# What does the DUF5069 domain-containing protein want from a nanobody?

The target is a bacterial DUF5069 domain-containing protein.

Target sequence: MGGKVAPLIATIDYGPLGVCQLPRTWHKILLRAKGMLHPDYPDMTKSGLDPMALAVLKLDVEAVLKHIRENLPSYLQFEGWVLEQTRGRIDRDAVEEWNTFLRKRIHNDAKRTEIHATVGRKDDGTLTSAVALNHIEDWHLAHAQLVKRH

Starting nanobody (VHH), numbered sequentially: EVQLVESGGGLVQPGGSLRLSCAASGVTFDDYRMGWFRQAPGKGREFVATHREDGEYSRTNYADSVKGRFTISRDNAGNSVYLQMNSLRAEDTAVYYCLFISRKITMGPIQPQYWGQGTQVTVSS

A model of the two together, with the target as the first chain:
Amino acid sequence: MGGKVAPLIATIDYGPLGVCQLPRTWHKILLRAKGMLHPDYPDMTKSGLDPMALAVLKLDVEAVLKHIRENLPSYLQFEGWVLEQTRGRIDRDAVEEWNTFLRKRIHNDAKRTEIHATVGRKDDGTLTSAVALNHIEDWHLAHAQLVKRH
Amino acid sequence: EVQLVESGGGLVQPGGSLRLSCAASGVTFDDYRMGWFRQAPGKGREFVATHREDGEYSRTNYADSVKGRFTISRDNAGNSVYLQMNSLRAEDTAVYYCLFISRKITMGPIQPQYWGQGTQVTVSS
């Protein structure tokens, strides 16, 4: 395997706990811990979607980083750990509000324009969904890695 | 209050160089993106270059039309961004706008972005 891995788990993907972003955050931290995360991606942002998803669950960012880095859990083991840390006390209204926010998120004009330029798609202003724009950017980077391998 | 102060525009011959500067104040320099867009007469704003910082993570990105000719950089104090423009062409003529985006995401619909007033670059014989 040649290059680093662009994450293909989307911001709106979820596991059995039903928390969007959580699988993507786990995957980036695990990839980084193994030296395999694509350099365009931080495993944990200071004020982005990663810490926001953890805040919905009232999880400490450093505790999550330490757990995944030290134990290298499968995703289901990670959710089990989340249930232990939260003592099963997950605010389902906050999760639903969070999931709705992610599904409806729109990128500003500058980010929309930059992504279109990066992936080589003409920007007629009609594709504004952060979900869709993040998808085509992730897929573009993942494709570039795959076709560079020989 | 957010303030972006642009400088360095002017008139230059084809093949020449200019260096644009943008200083940001009134913002938190934590998890941010800064960059340059431009607007030629009769056209919409187009992406030129961005520099993104998030802790020790950084990334630059360029429009295909300027790759290899333009270089974005940041000073060590972290609150200014520069655009070195070499091998200028007539089609680079535009008003160049500095951009600042705080990457602090809220549960609102759109992340705030801040623009400077622009500086004119004219490439003409």
């Amino acid at each position: 395997m040649g290059g680093k891995v662009a994450p293909l788990i989307a911001t709106i993907d979820y596991g059995p706990l039903g928390v969007c972003q959580l699988p993507r955050t786990w995957h980036k931290i695990l990839l980084r811990a193994k030296g395999m995360l694509h350099p365009d991606y931080p495993d944990m942002t200071k004020s982005g979607l990663d810490p926001m998803a953890l805040a919905v669950l009232k999880l400490d960012v450093e505790a999550v980083l330490k757990h995944i880095r030290e134990n290298l859990p499968s995703y289901l083991q990670f959710e089990g750990w989340v249930l232990e840390q939260t003592r099963g006390r997950i605010d389902r209204d906050a999760v639903e509000e969070w999931n709705t926010f992610l599904r409806k998120r729109i990128h500003n004009d500058a980010k929309r324009t930059e992504i279109h330029a990066t992936v080589g798609r003409k920007d007629d202003g009609t594709l504004t969904s952060a979900v869709a724009l993040n998808h085509i950017e992730d897929w573009h980077l993942a494709h570039a890695q795959l076709v560079k391998r020989h | 209050e957010v303030q972006l102060v642009e400088s360095g525009g002017g008139l230059v011959q084809p093949g020449g160089s200019l260096r644009l500067s943008c200083a940001a104040s009134g913002v938190t320099f934590d998890d941010y993106r800064m960059g340059w867009f431009r607007q030629a007469p009769g056209k919409g704003r187009e992406f030129v270059a961005t520099h993104r910082e998030d802790g020790e993570y950084s990334r630059t990105n360029y429009a295909d039309s300027v790759k290899g000719r333009f270089t974005i950089s940041r000073d060590n104090a972290g609150n200014s961004v520069y655009l070195q423009m070499n091998s200028l062409r007539a089609e680079d003529t535009a008003v160049y706008y500095c951009l600042f985006i705080s990457r602090k995401i809220t549960m609102g619909p759109i992340q705030p972005q801040y623009w400077g007033q622009g500086t004119q670059v004219t490439v003409s014989s």

The structures and the binding outcomes described here are all computational estimates from predicted complexes; none has been measured.

## 1. Q113E

The parent, meaning the best design so far, is at first the starting nanobody. Its Q113, in CDR3, packs against the target's N108. The substitution Q113E trades a neutral amide for a negatively charged carboxylate of nearly the same size. Is this mutant a stronger or weaker binder than the parent?

Prediction: Stronger. E113 still packs on the target's N108 and now also reaches D109 and A110, with side-chain hydrogen bonds to the backbone of both. The likely reason is that these bonds outweigh the cost of sitting near D109, which is also acidic. Q113E is carried forward into the new parent.

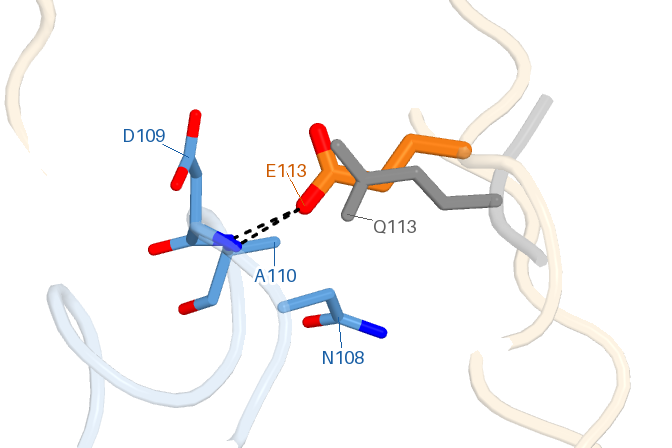
Q113E in close-up, with the old side chain in gray, the new one in orange and the target's N108, D109 and A110 in blue. The close-ups each come from a single predicted structure, whose polar contacts are dashed; the text goes by what most predictions agree on, which may be fewer bonds.

## 2. M107V + E113H

Both substitutions are in CDR3. In the parent, M107 packs on the target's E97, W98 and F101, while E113 packs on N108, D109 and A110 and hydrogen-bonds to the backbone of the last two. Valine is shorter than methionine, and histidine replaces the acid with a ring. Can you tell me whether M107V + E113H improves or worsens binding to the target?

Prediction: Worsens it, by a large margin. The model finds no reliable placement for V107 or H113, so there are no new contacts to read. Losing methionine's reach and glutamate's charge could each plausibly hurt, but the pair was changed together and the blame can't be divided. The parent stays.

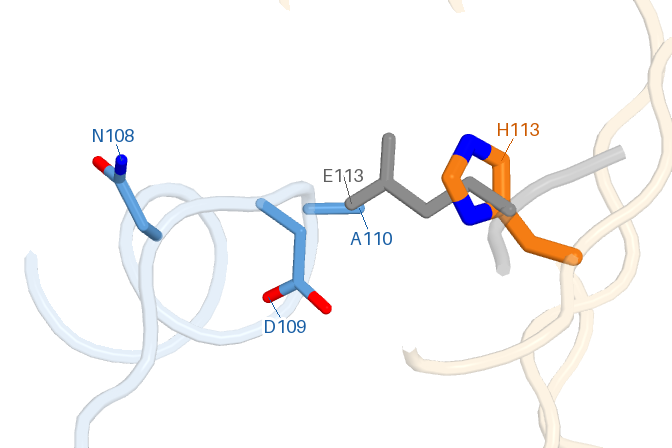
E113H in close-up, with the target's N108, D109 and A110.

## 3. Y57R

Y57, in CDR2, packs on the target's R32 and P42 and hydrogen-bonds to R32. Y57R replaces an aromatic ring with a long, positively charged chain. Can you tell me, please, whether binding to the target gets worse or better with this mutant?

Prediction: Worse, most likely. R57 moves its contact to the target's P39, packing there and hydrogen-bonding to its backbone, but it also sits close to R32. A probable reason is that two positive charges now face each other where the tyrosine had a favorable contact. The parent is unchanged.

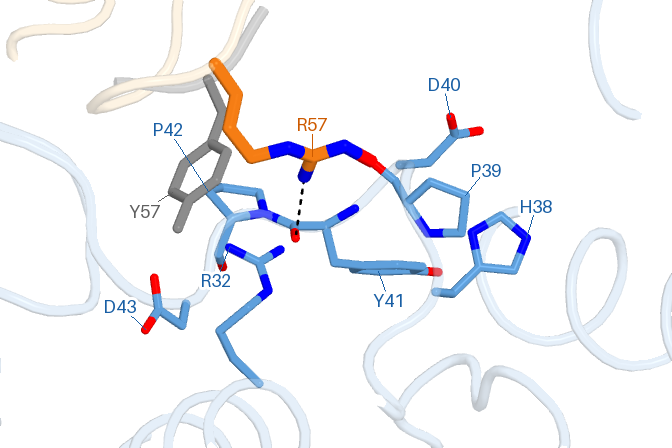
Y57R in close-up, with the target's R32, P39, D40, Y41 and P42 among the residues drawn.

## 4. T50G + M107W

T50, in CDR2, packs on the target's E114 and hydrogen-bonds to it. M107, in CDR3, packs on E97, W98 and F101. One substitution removes a side chain altogether; the other installs the largest one available. After T50G + M107W, how well does this binder bind?

Prediction: Probably less well than before. G50 has no lasting contact with the target, while W107 keeps all of M107's contacts and adds M52 and V56. The lost hydrogen bond to E114 may outweigh the extra aromatic packing, though this mutant alone can't separate the two effects. The parent stays.

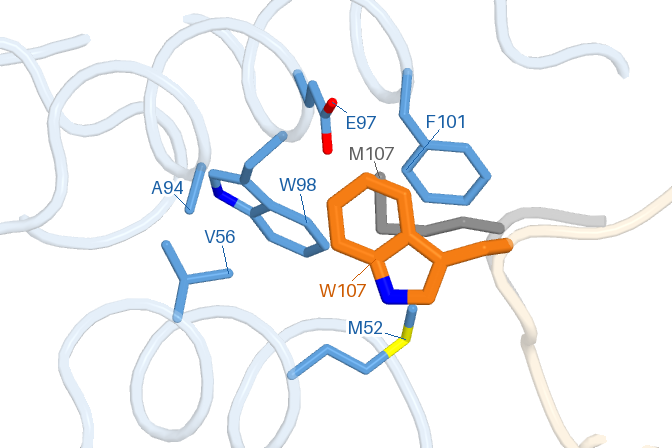
M107W in close-up, with the target's M52, V56, E97, W98 and F101 among the residues drawn.

## 5. R59Y + M107W

The tryptophan returns with a different partner. R59, in CDR2, packs on the target's D40 and hydrogen-bonds to its backbone; M107 again packs on E97, W98 and F101. Would the R59Y + M107W mutant bind the target less well than the parent?

Prediction: No, about as well. Y59 has only a marginal contact with D40, and the binder's D54 stops packing on the target's T45. W107 again spreads over M52, V56, E97, W98 and F101. Perhaps the gain at one site offsets the loss at the other, but neither substitution is tested alone. With no clear gain, the parent is kept.

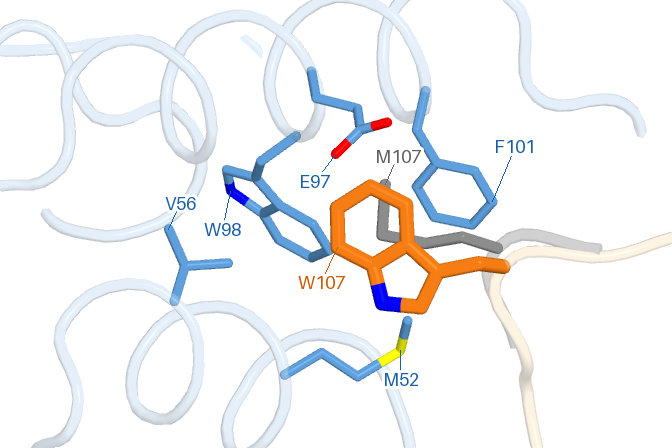
M107W in close-up, with the target's M52, V56, E97, W98 and F101.

## 6. I105P

I105, in CDR3, packs on the target's G48, L49, M52 and F101. I105P keeps a nonpolar side chain but closes it into a rigid ring. If I105P went into the binder, would the complex with the target be more or less stable?

Prediction: Less stable. P105 touches the same four residues, so the direct contacts don't explain the drop. Changes appear elsewhere: M107 no longer packs on W98, and E113 loses its hydrogen bond to D109's backbone and its packing on A110. R59 gains a salt bridge with D40, and the binder's P109 packs on I106. Proline restricts the backbone, which may shift the rest of the loop. The parent remains.

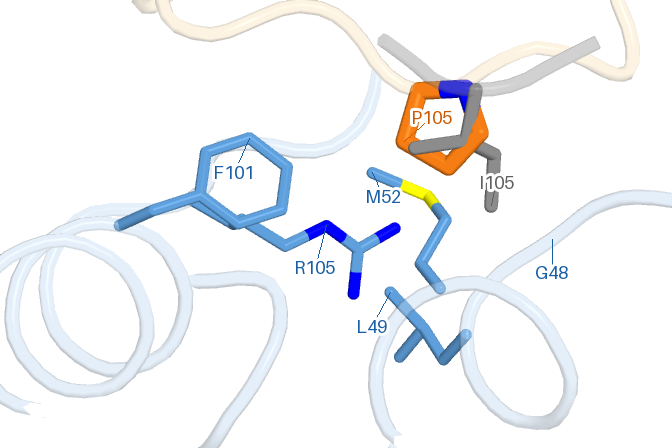
I105P in close-up, with the target's G48, L49, M52, F101 and R105.

## 7. R33K + Q111N

R33, in CDR1, forms a salt bridge with the target's E114 while also packing on K111, a residue of like charge. Q111, in CDR3, only grazes N108. Both substitutions keep the chemical character and shorten or slim the side chain. Is the R33K + Q111N mutant a stronger or weaker binder than the parent?

Prediction: Stronger. K33 keeps the salt bridge with E114 and stays near K111, but no longer packs on it. N111 still makes only slight contact with N108. These small differences don't really explain the gain, and it can't be assigned to either substitution. Both are carried forward in the new parent.

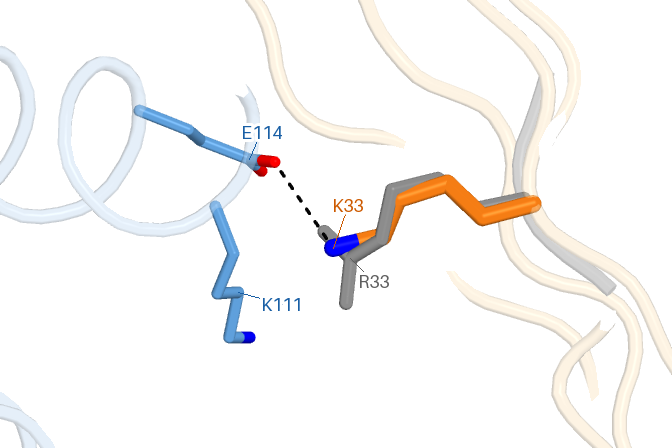
R33K in close-up, with the target's K111 and E114.

## 8. G108Y

G108, in CDR3, has no lasting contact with the target. G108Y puts a large aromatic side chain where there was none. Can you tell me whether it improves or worsens binding to the target?

Prediction: Worsens it, and by a lot. Y108 only grazes the target's F101, although the binder's Y57 now packs on D40. The listed contacts don't account for so large a drop. One possible reason is that glycine allows backbone shapes other residues resist, so the loop may suffer from the change. The parent stays.

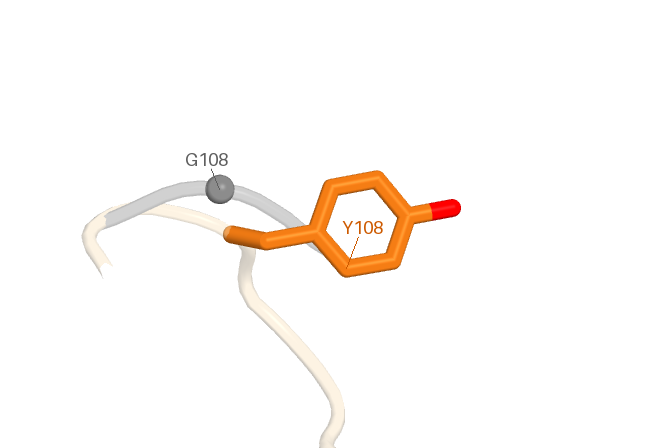
G108Y in close-up, with no target residue near enough to be drawn.

## 9. E113Q

This returns position 113 to its original residue, now in the newer parent. There, E113 packs on the target's N108, D109 and A110 and hydrogen-bonds to the backbone of D109 and A110. Can you tell me, please, whether binding to the target gets worse or better with the E113Q mutant?

Prediction: Worse, most likely. Q113 packs only on N108 and keeps a hydrogen bond only to A110's backbone. The binder's I105 gains packing on L49 and F101, apparently without making up the difference. Hydrogen bonds from a charged group are often stronger than those from a neutral one, which fits the result here and in the first trial. E113 stays in the parent.

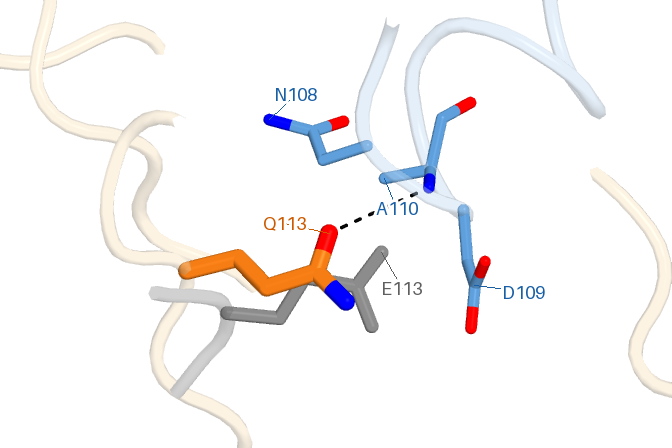
E113Q in close-up, with the target's N108, D109 and A110.

## 10. G55N

G55, in CDR2, lies at the edge of contact with the target's K46. G55N adds a small polar side chain. After G55N, how well does this binder bind?

Prediction: Probably about as well as before. N55 packs on K46, and the framework residue F47 gains packing on the target's T113. A lysine side chain is flexible, so touching it may bring little net benefit. The parent is kept as it was.

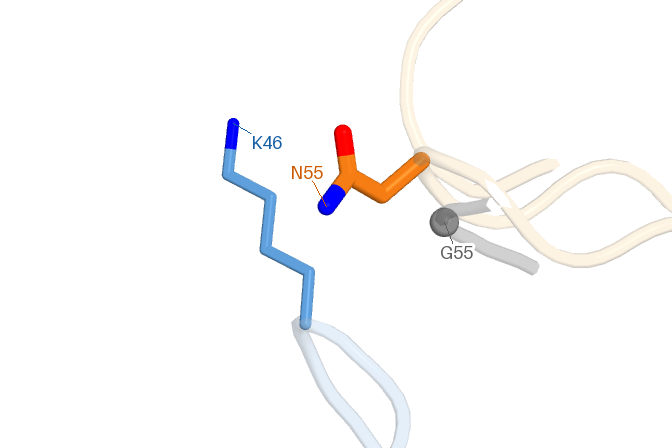
G55N in close-up, with the target's K46.

## 11. L99K

L99, in CDR3, packs on the target's A110, one nonpolar side chain against another. L99K puts a positive charge at that spot. Would this mutant bind the target less well than the parent?

Prediction: Yes, far less well. The model gives no trustworthy position for K99, so its contacts can't be described. The likely reason is that a charged side chain is a poor replacement for a greasy one facing alanine. The parent is unchanged.

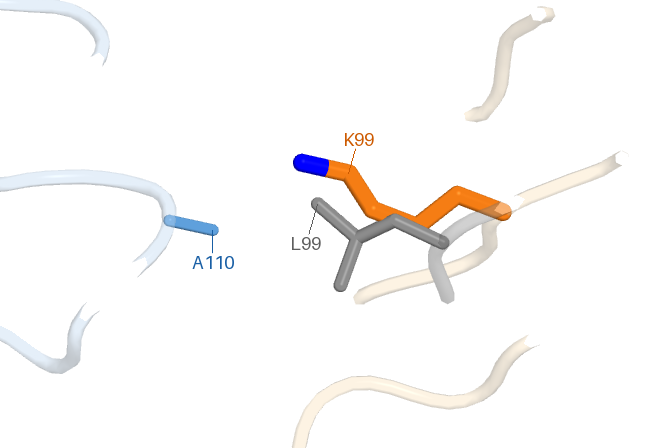
L99K in close-up, with the target's A110.

## 12. D54E + M107R

D54, in CDR2, packs on the target's T45; M107, in CDR3, packs on E97, W98 and F101. The first substitution lengthens an acid, and the second replaces a nonpolar chain with a positively charged one. If D54E + M107R went into the binder, would the complex with the target be more or less stable?

Prediction: Less stable. E54 still packs on T45. R107 keeps W98 and F101 but loses E97, while I105 gains packing on L49. Charge at a largely nonpolar contact is a plausible cause, but the longer acid can't be ruled out. The parent stays.

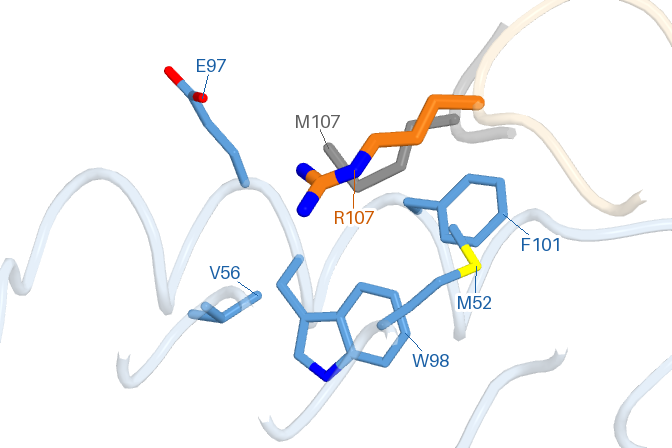
M107R in close-up, with the target's M52, V56, E97, W98 and F101.

## 13. E113Y

E113 comes up once more, still packing on the target's N108, D109 and A110 and hydrogen-bonding to the backbone of the last two. E113Y swaps the acid for a bulky, neutral aromatic. Is this mutant a stronger or weaker binder than the parent?

Prediction: Weaker, by a wide margin. Y113 packs only on N108, and both hydrogen bonds are gone. Elsewhere, R59 gains a salt bridge with the target's E137 and I105 packs on L49. Tyrosine probably can't replace what the compact, charged side chain provides. E113 remains.

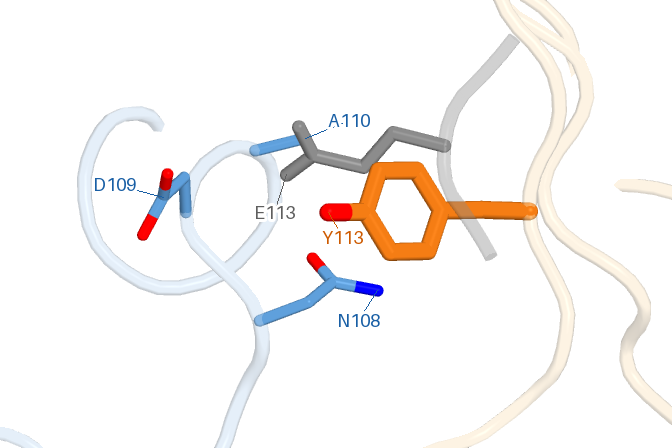
E113Y in close-up, with the target's N108, D109 and A110.

## 14. D30F

D30, in CDR1, forms a salt bridge with the target's K46. D30F replaces the acid with a nonpolar ring. Can you tell me whether it improves or worsens binding to the target?

Prediction: Worsens it. F30 makes no lasting contact with the target. The simplest inference is that K46 loses its oppositely charged partner and gets nothing in return. The parent keeps D30.

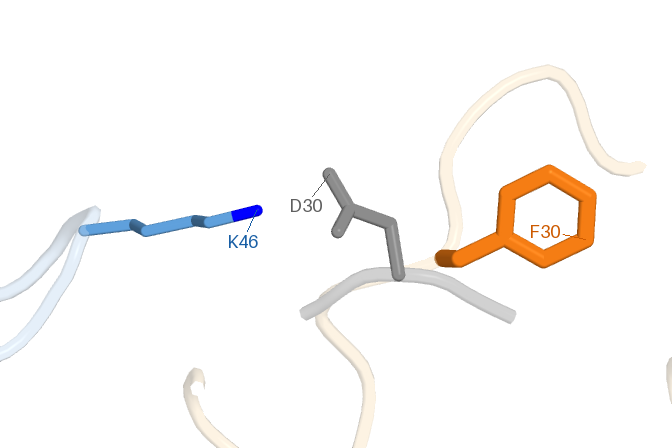
D30F in close-up, with the target's K46.

## 15. I110T

I110, in CDR3, packs on the target's I106 and N108. I110T makes the side chain smaller and more polar. Can you tell me, please, whether binding to the target gets worse or better with this mutant?

Prediction: Worse, most likely. T110 still packs on both residues and even gains a hydrogen bond to N108, while I105 packs on L49. However, E113 no longer packs on D109. Threonine offers less nonpolar surface to I106, which may cost more than the new bond returns. The parent stays.

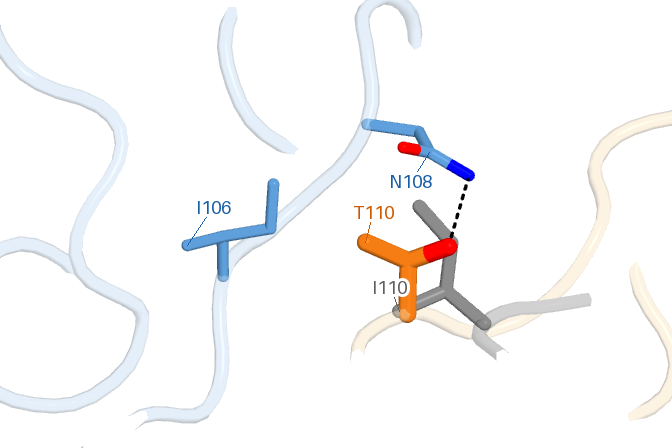
I110T in close-up, with the target's I106 and N108.

## 16. G55R

G55, at the edge of contact with the target's K46, now receives a long, positively charged side chain. After G55R, how well does this binder bind?

Prediction: Probably about as well as before. R55 packs on the target's M44, T45 and K46 and forms a salt bridge with E62. Meanwhile, the binder's R103 loses a hydrogen bond from its own backbone to S47. The gains may be offset by that loss and by placing a positive charge beside K46. The parent is not replaced.

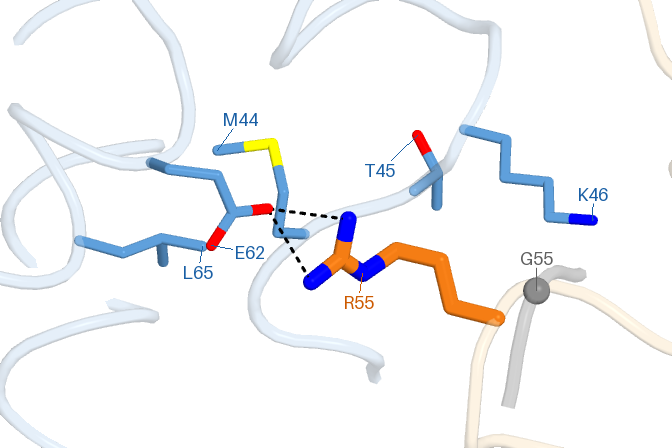
G55R in close-up, with the target's M44, T45, K46, E62 and L65.

## 17. R59D + T106S

R59, in CDR2, packs on the target's D40 and hydrogen-bonds to its backbone. T106, in CDR3, just grazes M52 and F101. One substitution reverses a charge; the other trims a methyl group. Would the R59D + T106S mutant bind the target less well than the parent?

Prediction: Yes, far less well. Neither D59 nor S106 receives a dependable placement, so no new contacts can be given. An acid facing the acidic D40 would be expected to repel it, making R59D the likelier cause, though the pair was not separated. The parent stays.

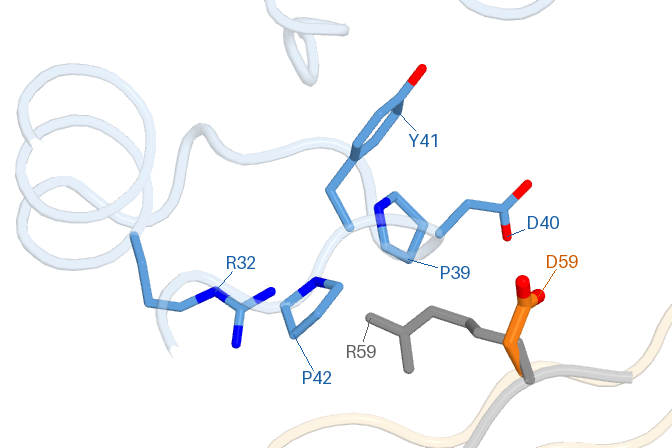
R59D laid onto the earlier design's pose, with the target's R32, P39, D40, Y41 and P42.

## 18. I101E

I101, in CDR3, has only slight contact with the target's N108 and A110. I101E exchanges a nonpolar side chain for a negatively charged one. If I101E went into the binder, would the complex with the target be more or less stable?

Prediction: More stable. E101 itself still only grazes N108. The gains lie elsewhere: F47 packs on T113, Y57 packs on D40, and R59 forms a salt bridge with E137, while E113 loses its hydrogen bond to D109's backbone. Isoleucine was contributing little directly, so replacing it probably costs little, but how the distant gains arise is unclear. I101E is carried forward.

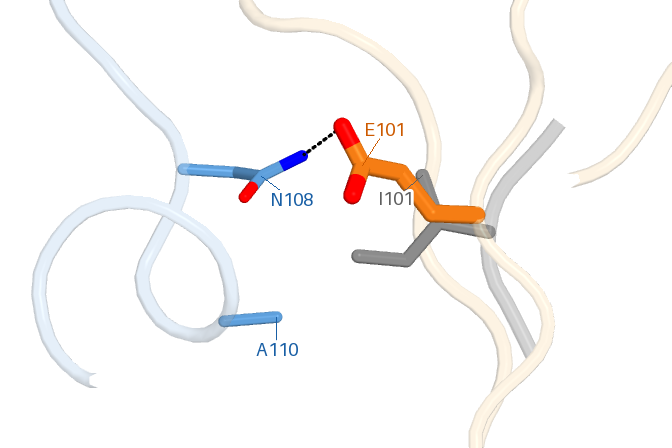
I101E in close-up, with the target's N108 and A110.

## Which design comes out on top?

The best design is the last mutant, which combines Q113E, R33K, Q111N and I101E. It is predicted to bind far better than the starting nanobody.

Final nanobody: EVQLVESGGGLVQPGGSLRLSCAASGVTFDDYKMGWFRQAPGKGREFVATHREDGEYSRTNYADSVKGRFTISRDNAGNSVYLQMNSLRAEDTAVYYCLFESRKITMGPINPEYWGQGTQVTVSS

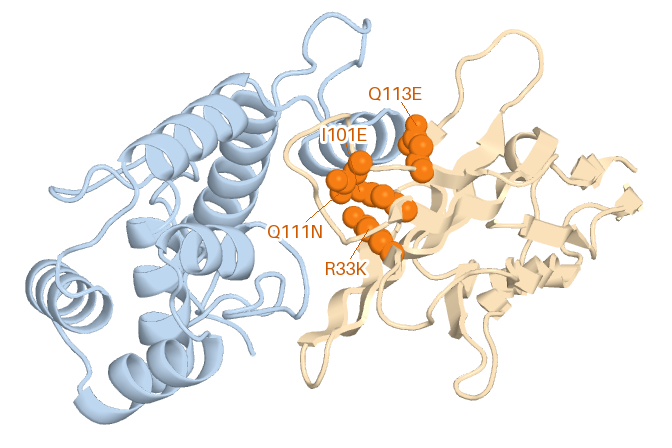
The whole final complex, with the target in pale blue, the binder in pale orange and the side chains that differ from the start as orange spheres.

## What does this target want from a binder?

The predictions favor a nonpolar CDR3 core. L99 against the target's A110, I105 against G48, L49 and M52, and I110 against I106 all look best left nonpolar, and proline at 105 is disfavored. At 107, methionine suits E97, W98 and F101. Tryptophan may be tolerated, while valine and arginine appear only in losing pairs, so the case against them is less certain.

Around that core, charge should match the target. An acid at 30 suits K46, and a base at 59 suits D40 and E137; an acid at 59 looks risky, though it was tried only alongside another change. Lysine at 33 keeps the salt bridge with E114, but its own share of the gain is unknown. T50 also bonds to E114, and its removal was tested only in a pair.

Position 113 gives the clearest lesson: glutamate is predicted to beat glutamine in both directions, and tyrosine fares much worse. Position 57 favors tyrosine over arginine, next to the target's R32. G108 is best left without a bulky side chain, whereas position 55 seems indifferent to asparagine or arginine. Finally, glutamate at 101 is favored even though it hardly touches the target, a reminder that contacts alone don't explain every prediction.